# An antibody Fv against the glutaredoxin-like protein NrdH

The target is NrdH from Bacilli: MVTVFSKNNCMQCNMVKKWLADKAVQFKEINIDDEPQYIEQIKAMGFMAAPIIVKDEVSFSGFRPAELAKLV

The starting antibody Fv is: VH: QVQLQQPGAELVKPGASVKLSCKASGYTFTEAVSNWVKQRPGQGLEWIGNVWPNDGDTNYNEKFKNKATLTVDTSSSTAYMQLSSLTSDDSAFYYCVRSFSTGSIYWGQGTLVTVSA VL: EIVMTQAAPSVPVTPGESVSISCRSSKSAEKVFGQRLLNWFLQRPGQSPQLLIYRLSNRASGVPDRFSGSGSETAFTLRTSRVEAEDVGVYYCMQQNKLKWTFGSGTKLELK

Predicted structure:
Amino acid sequence: MVTVFSKNNCMQCNMVKKWLADKAVQFKEINIDDEPQYIEQIKAMGFMAAPIIVKDEVSFSGFRPAELAKLV
Amino acid sequence: QVQLQQPGAELVKPGASVKLSCKASGYTFTEAVSNWVKQRPGQGLEWIGNVWPNDGDTNYNEKFKNKATLTVDTSSSTAYMQLSSLTSDDSAFYYCVRSFSTGSIYWGQGTLVTVSA
Amino acid sequence: EIVMTQAAPSVPVTPGESVSISCRSSKSAEKVFGQRLLNWFLQRPGQSPQLLIYRLSNRASGVPDRFSGSGSETAFTLRTSRVEAEDVGVYYCMQQNKLKWTFGSGTKLELK
């Protein structure tokens, strides 16, 4: 299951969600403004800014088409 | 290419302070954590602390809390560590270490600080 | 306070030999998204450390597949098969816990 950690007013978050939806990739969205308990875990993985995309061992941040393609 | 440019050496007197620089390039400075690590010659590694360049948040090893002050200047993509009240125990290599996503860790070449009367 | 212990300060090896280096944590290693935040570094003579293994068992980019990592809550092993001359140096384990790093004492791998 692909998980997308997002924030309010986040253009790159919207670009990631649209890219995944366009490719029919199922994902779970967690908005960290609504669920701030995830912020510690995201920081522990070394990420600073939304969006953060996690599936199994793969994780990255931002709108990165080359990384997103690995999820299809 | 990630590059972390540190001065090669600093000679300082006991009781003084020194501010070590780490100029970063080859990545978005605000996307990766700046860490600092001490290594006395012929000895092991001690983590000093880190700074999150996006908001300036810091975490310190308790042993260094009153010795080191970590800051960043995002306009110049430079991390800084100030060491205060220097003694001979502070003579060591000091590495800046960039970490991104726990699986991308890059070390500078280190600055050799020598505290000598 | 977390203490990382590498009981063997040095391990002499012959090229081609398989070697294991052990590391123990005084506290259970932190799990984040199901991953233990335990890394291994190699410091070759005269060089800065380099990342070998991250999050217990993942090889860093450019690291030969003869290196592998494994472990449990508090006991961790770095294994290298078919040791080469380029593998000499000091190996450090490191745990990240609550955004803080704790290094092990180091294990020197030396030819002989």

The site comprises the target's helical stretch from Glu40 to Met45, the loop residues Gly46, Phe47, Met48, Asp56 and Glu57, and the strand residues Phe5, Val54 and Ser59. Antibody residues are marked VH or VL and numbered sequentially along each chain, while unmarked residues belong to the target. Every structure and outcome here is inferred from structure prediction rather than measured.

The starting design, which the model cannot place reliably on the target, serves as the current lead until a variant outranks it.

Variant 1. The edit is VL Gln96 to Leu, in CDR-L3, and it ranks lower than the starting design. A polar amide gives way to a hydrophobic side chain of similar size. Neither version settles into a dependable pose, so there are no contacts to explain the drop.

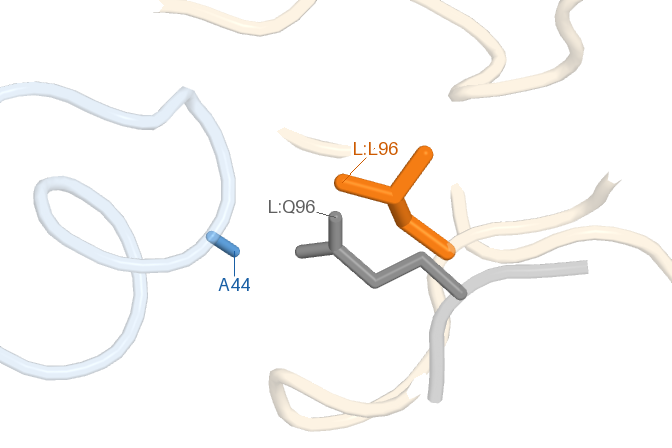
VL Gln96 to Leu is shown with target Ala44, with the old side chain in gray, the new one in orange and target residues in blue. Here and below, any dashes link polar atoms that lie close in one sampled model; the discussion ignores those that don't recur across predictions.

Variant 2. Changing VL Asn58 to Gly, in CDR-L2, leaves the ranking essentially unchanged. Glycine removes the side chain and allows the backbone more freedom, but the placement of the antibody is uncertain both before and after. The starting design remains the current lead.

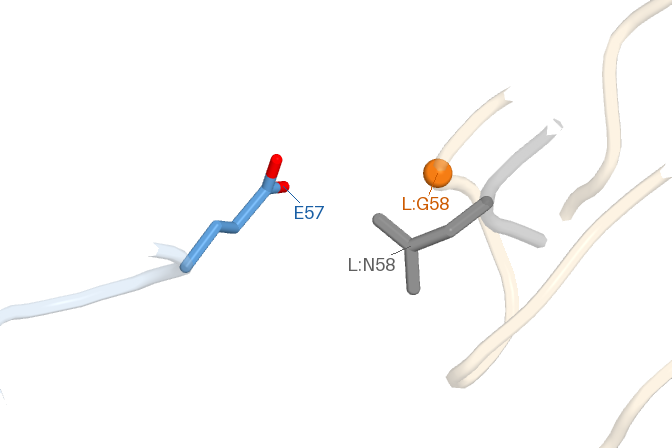
VL Asn58 to Gly is shown with target Glu57.

Variant 3. For VL Gln96 to Glu, the predicted effect is positive. The model now finds a credible pose, in which VL Glu96 just grazes Ala44. Glutamate keeps the shape of glutamine and adds a negative charge, but a faint contact with an alanine does not explain why that should help. This variant becomes the current lead.

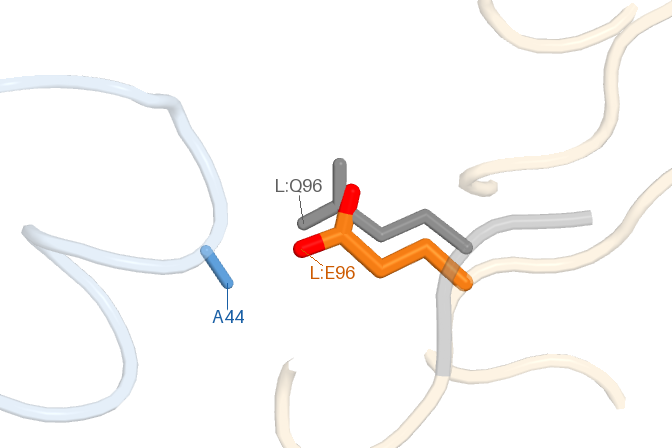
VL Gln96 to Glu is shown with target Ala44.

Variant 4. VL Leu37 to Thr, in CDR-L1, ranks far lower. In the current lead, the leucine rests against Ala44 on the target helix, whereas with threonine the complex has no reliable arrangement. The shorter, more polar side chain may cover the alanine's methyl group poorly, or give less support to its own loop. The leucine stays.

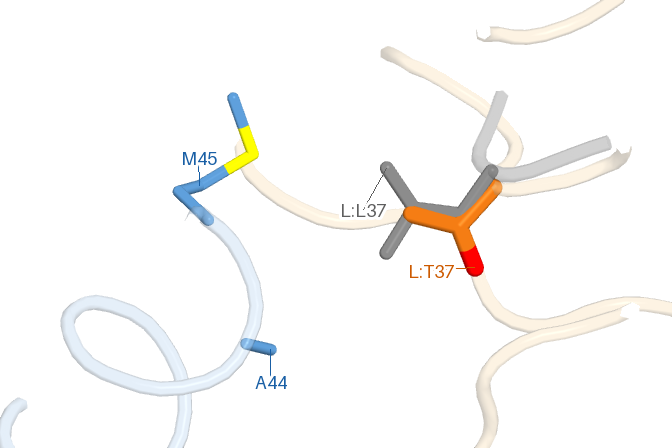
VL Leu37 to Thr is shown with target Ala44 and Met45.

Variant 5. Next is VL Leu99 to Asp, in CDR-L3, which is expected to hurt badly. The leucine lies across Glu40, Lys43 and Ala44, neighbors on one face of the helix, and the pose becomes uncertain without it. Charged residues such as glutamate and lysine have hydrocarbon stems that a leucine can lean on. Aspartate probably forfeits that packing while bringing a negative charge close to Glu40.

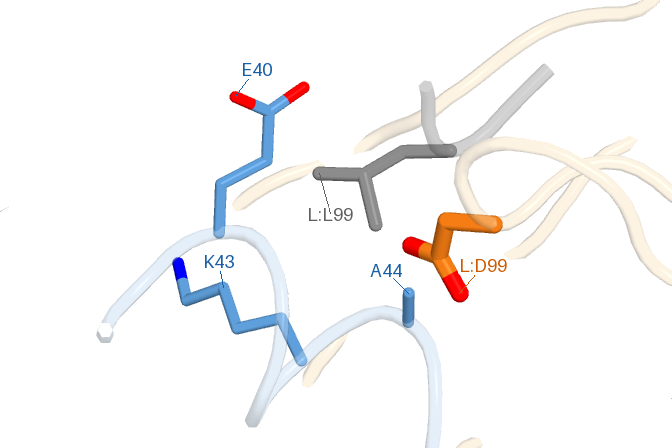
VL Leu99 to Asp is shown with target Glu40, Lys43 and Ala44.

Variant 6. VH Trp52 to Tyr, in CDR-H2, outperforms the current lead in silico by a wide margin. Tryptophan contacts Lys43, Gly46 and Met48. Tyrosine gives up Gly46 but still packs against the other two, and it adds a hydrogen bond to the backbone of Lys43. Elsewhere, VH Asp55 forms a salt bridge with Lys43, VH Val33 meets Met48, and VL Glu96 sits more firmly against Ala44. A smaller ring tipped with a hydroxyl seems to let the whole interface seat better. The edit is carried forward.

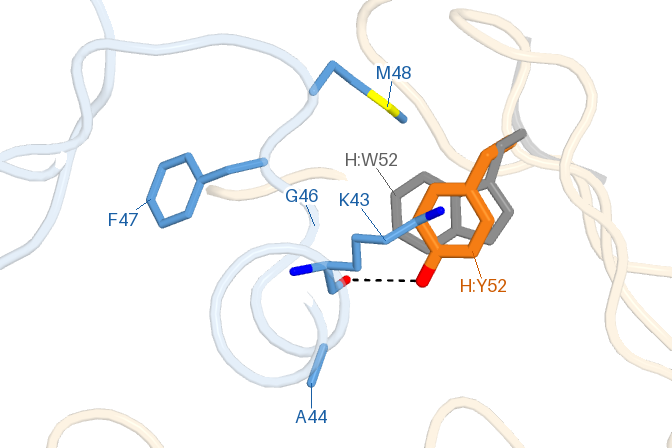
VH Trp52 to Tyr is shown with target Lys43, Ala44, Gly46, Phe47 and Met48.

Variant 7. With VH Ser99 to Phe, in CDR-H3, the design ranks higher. The serine makes no lasting contact with the target, while the phenylalanine covers Ala44, Met45 and Gly46, where the helix runs into the loop. Alanine and glycine are small enough to let a flat ring approach closely. This new packing apparently outweighs three losses: VH Val33 leaves Met48, VL Leu37 leaves Ala44, and the salt bridge from VH Asp55 to Lys43 disappears. The variant takes over as the current lead.

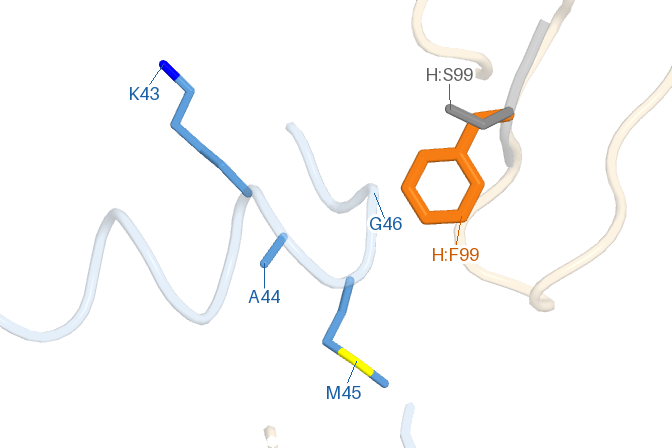
VH Ser99 to Phe is shown with target Lys43, Ala44, Met45 and Gly46.

Variant 8. The predicted effect of VH Tyr52 to Arg is strongly negative. Arginine still lies against Lys43, but it loses the backbone hydrogen bond and the Met48 contact, and VH Phe99 comes away from Ala44. It also sets one positive charge beside another, so repulsion from Lys43 probably compounds the loss of the ring.

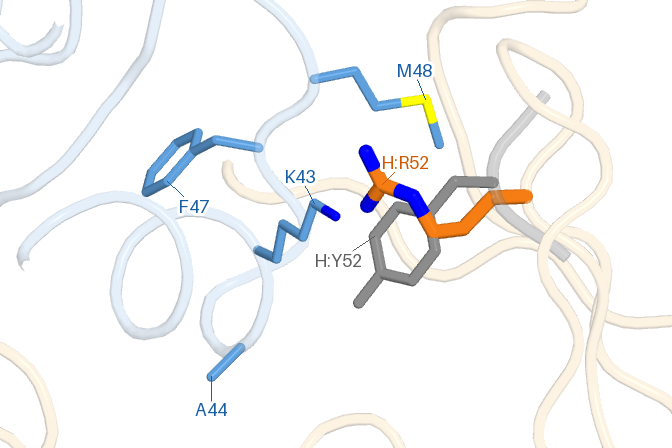
VH Tyr52 to Arg is shown with target Lys43, Ala44, Phe47 and Met48.

Variant 9. VL Leu99 to Phe underperforms in silico. The ring reaches the same residues as leucine does: Glu40, Lys43 and Ala44. The differences lie elsewhere, as VH Phe99 loses Ala44 and VL Gln35 loses Met45. VL Glu30 also moves away from the like charge of Glu40, evidently without enough benefit to compensate. The bulkier side chain may nudge the helix out of its fit with the other loops, and leucine is retained.

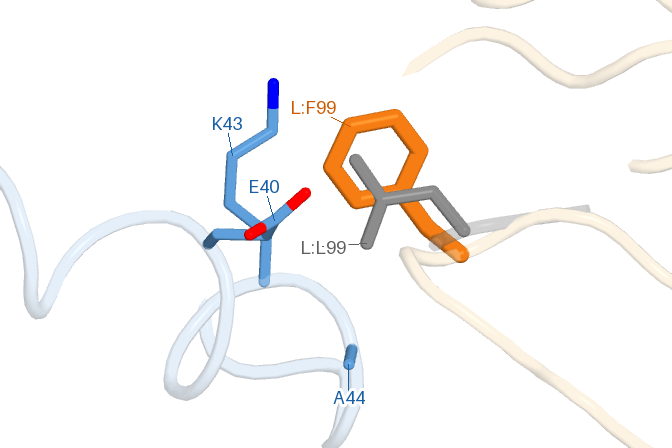
VL Leu99 to Phe is shown with target Glu40, Lys43 and Ala44.

Variant 10. VH Ala32 to Ser, in CDR-H1, makes no appreciable difference to the ranking. Both small side chains only brush Met48, so the added hydroxyl has little to act on. The salt bridge between VH Asp55 and Lys43 returns without a matching gain, which suggests that it contributes little. The edit is not kept.

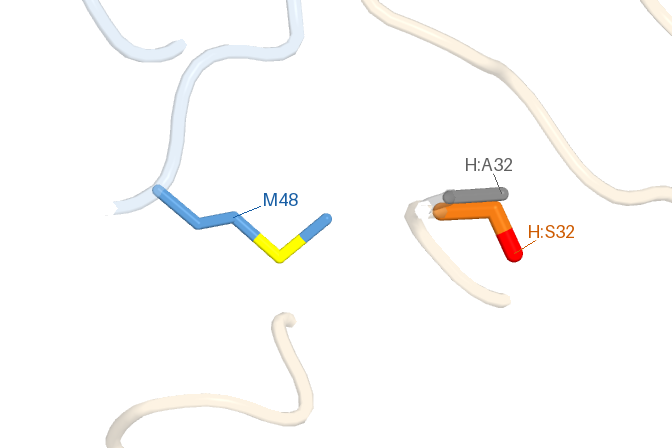
VH Ala32 to Ser is shown with target Met48.

Variant 11. When the edit is VH Tyr52 to Lys, the design ranks much lower. Tyrosine's hydrogen bond and its packing against Lys43 and Met48 give way to a complex that the model cannot place with confidence. As with arginine, the likely problem is a flexible, positively charged side chain replacing an aromatic ring next to Lys43.

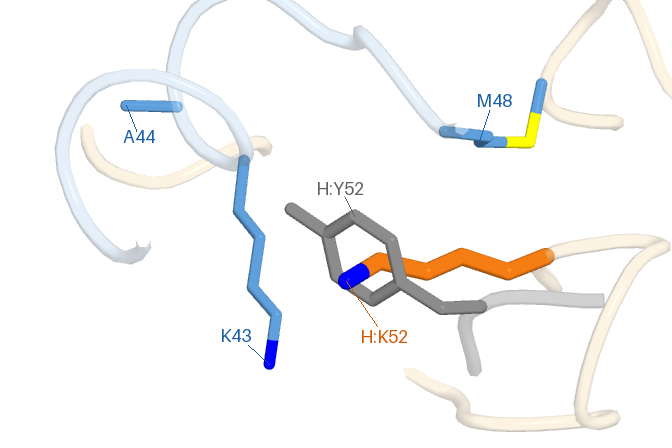
VH Tyr52 to Lys is shown with target Lys43, Ala44 and Met48.

Variant 12. VH Thr30 to Tyr, in CDR-H1, comes out about level with the current lead. Despite its size, tyrosine makes only the same glancing contact with Met48 as threonine, although VH Val33 regains its packing on that methionine. The position seems too peripheral for extra bulk to matter, and the threonine stays.

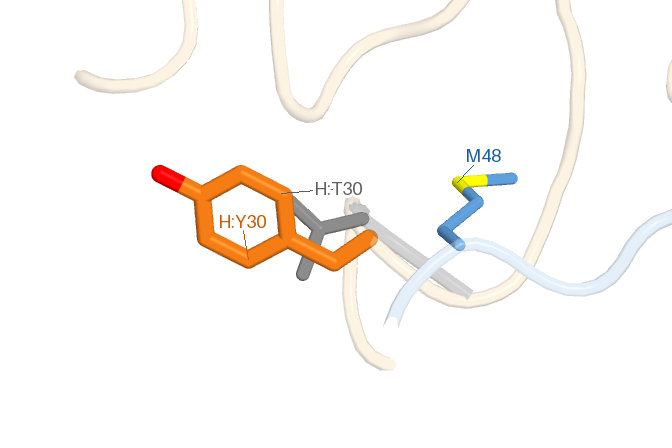
VH Thr30 to Tyr is shown with target Met48.

Variant 13. For VH Phe99 to Arg, the predicted effect is roughly neutral. In place of the ring's packing across Ala44, Met45 and Gly46, arginine packs against Met45 alone and hydrogen bonds to the backbone of Ala44 and Met45. That chemistry suits the end of a helix, where carbonyl groups are often free to accept hydrogen bonds. VL Phe33 picks up Phe47, but VL Arg55 loses both its hydrogen bond and its packing with Met45, and VL Glu96 loses its packing on Ala44. Gains and losses appear to cancel, and the current lead keeps its phenylalanine.

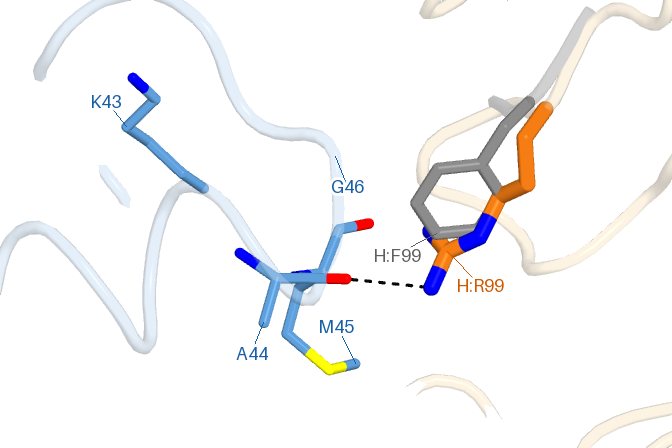
VH Phe99 to Arg is shown with target Lys43, Ala44, Met45 and Gly46.

Variant 14. VL Phe33 to Pro, in CDR-L1, is expected to hurt a great deal. The phenylalanine nestles among Phe5, Gln41, Ile42, Met45 and Val54, a largely hydrophobic patch between the helix and the strands. Proline keeps Gln41, Met45 and Val54 but no longer reaches Phe5 or Ile42. VL Gln35 and VL Arg55 also lose their packing on Met45, hinting that proline's constrained backbone disturbs the surrounding fit.

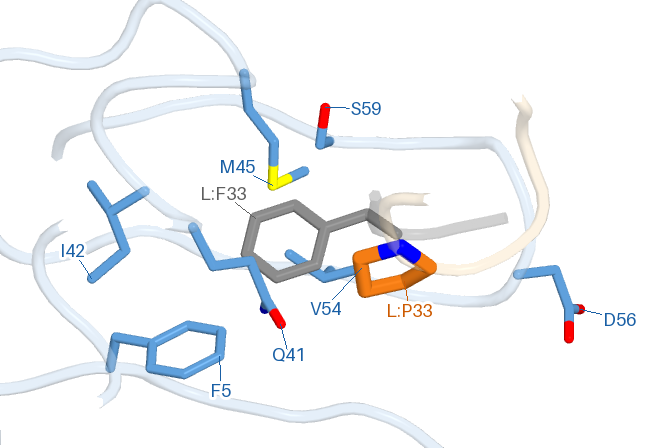
VL Phe33 to Pro is shown with target Phe5, Gln41, Ile42, Met45, Val54, Asp56 and Ser59.

Variant 15. VL Phe33 to Asn ranks lower than the current lead. Of the ring's partners, only Val54 remains. VL Gln35 loses Met45 and trades its hydrogen bond to the Glu57 backbone for simple packing against that residue. A small polar amide is presumably a poor filler for this hydrophobic patch. Yet asparagine costs less than proline while touching less of the target, so lost packing alone does not account for proline's result.

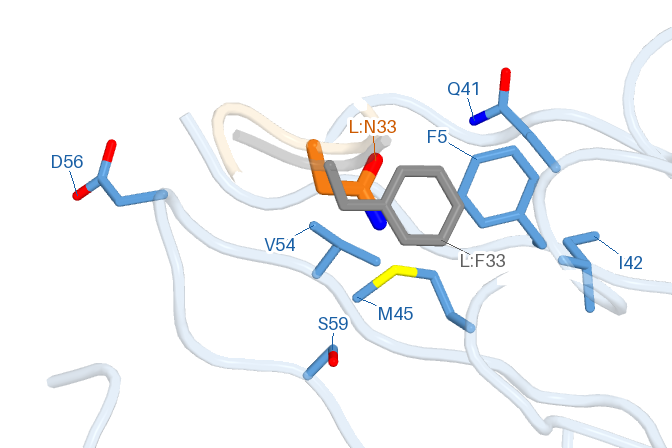
VL Phe33 to Asn is shown with target Phe5, Gln41, Ile42, Met45, Val54, Asp56 and Ser59.

The best design overall is variant 7, which combines VL Gln96 to Glu, VH Trp52 to Tyr and VH Ser99 to Phe. It ranks far higher than the starting design and has a confidently predicted interface.

Its sequence is: VH: QVQLQQPGAELVKPGASVKLSCKASGYTFTEAVSNWVKQRPGQGLEWIGNVYPNDGDTNYNEKFKNKATLTVDTSSSTAYMQLSSLTSDDSAFYYCVRFFSTGSIYWGQGTLVTVSA VL: EIVMTQAAPSVPVTPGESVSISCRSSKSAEKVFGQRLLNWFLQRPGQSPQLLIYRLSNRASGVPDRFSGSGSETAFTLRTSRVEAEDVGVYYCMQENKLKWTFGSGTKLELK

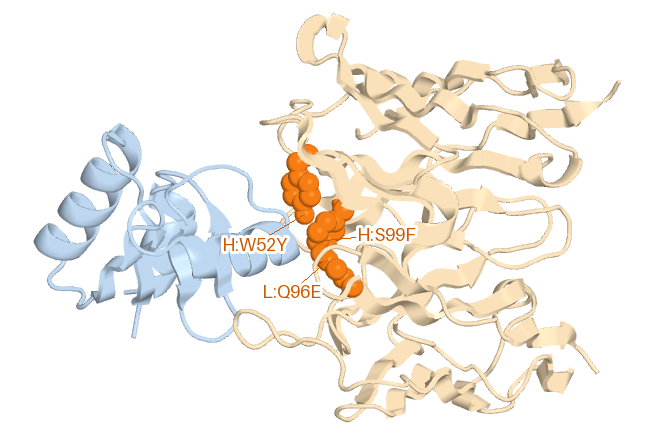
The whole final complex is shown with the target in pale blue, the antibody in pale orange and the side chains that differ from the start as orange spheres.

The predictions favor a binder that combines close nonpolar packing with hydrogen bonds to the target's backbone. They call for a large hydrophobic ring at VL 33, in the patch around Phe5, Ile42, Met45 and Val54, and for leucine at VL 99, against the helix. Tyrosine is preferred at VH 52, where it packs against Lys43 and Met48 and bonds to the Lys43 backbone. VH 99 does well with a side chain long enough to reach the end of the helix, either phenylalanine for packing or arginine for hydrogen bonds. Glutamate is favored at VL 96, for reasons that remain unclear.

Several positions that were never edited complete the modelled interface. VH Pro53, VH Asn54 and VH Ser101 cover the loop from Gly46 to Met48, and VH Asp57 forms a salt bridge with Lys43. VL Val32, VL Gln35 and VL Arg55 surround Met45, with the last two bonding to the backbone of Glu57 and Met45, respectively.

The predictions argue against a positive charge at VH 52, aspartate or extra bulk at VL 99, proline or asparagine at VL 33, and leucine at VL 96. Threonine at VL 37 also fares poorly, although it was tried only while the leucine there still packed against Ala44. The edits at VH 30 and VH 32, on the rim of the interface, are expected to change little.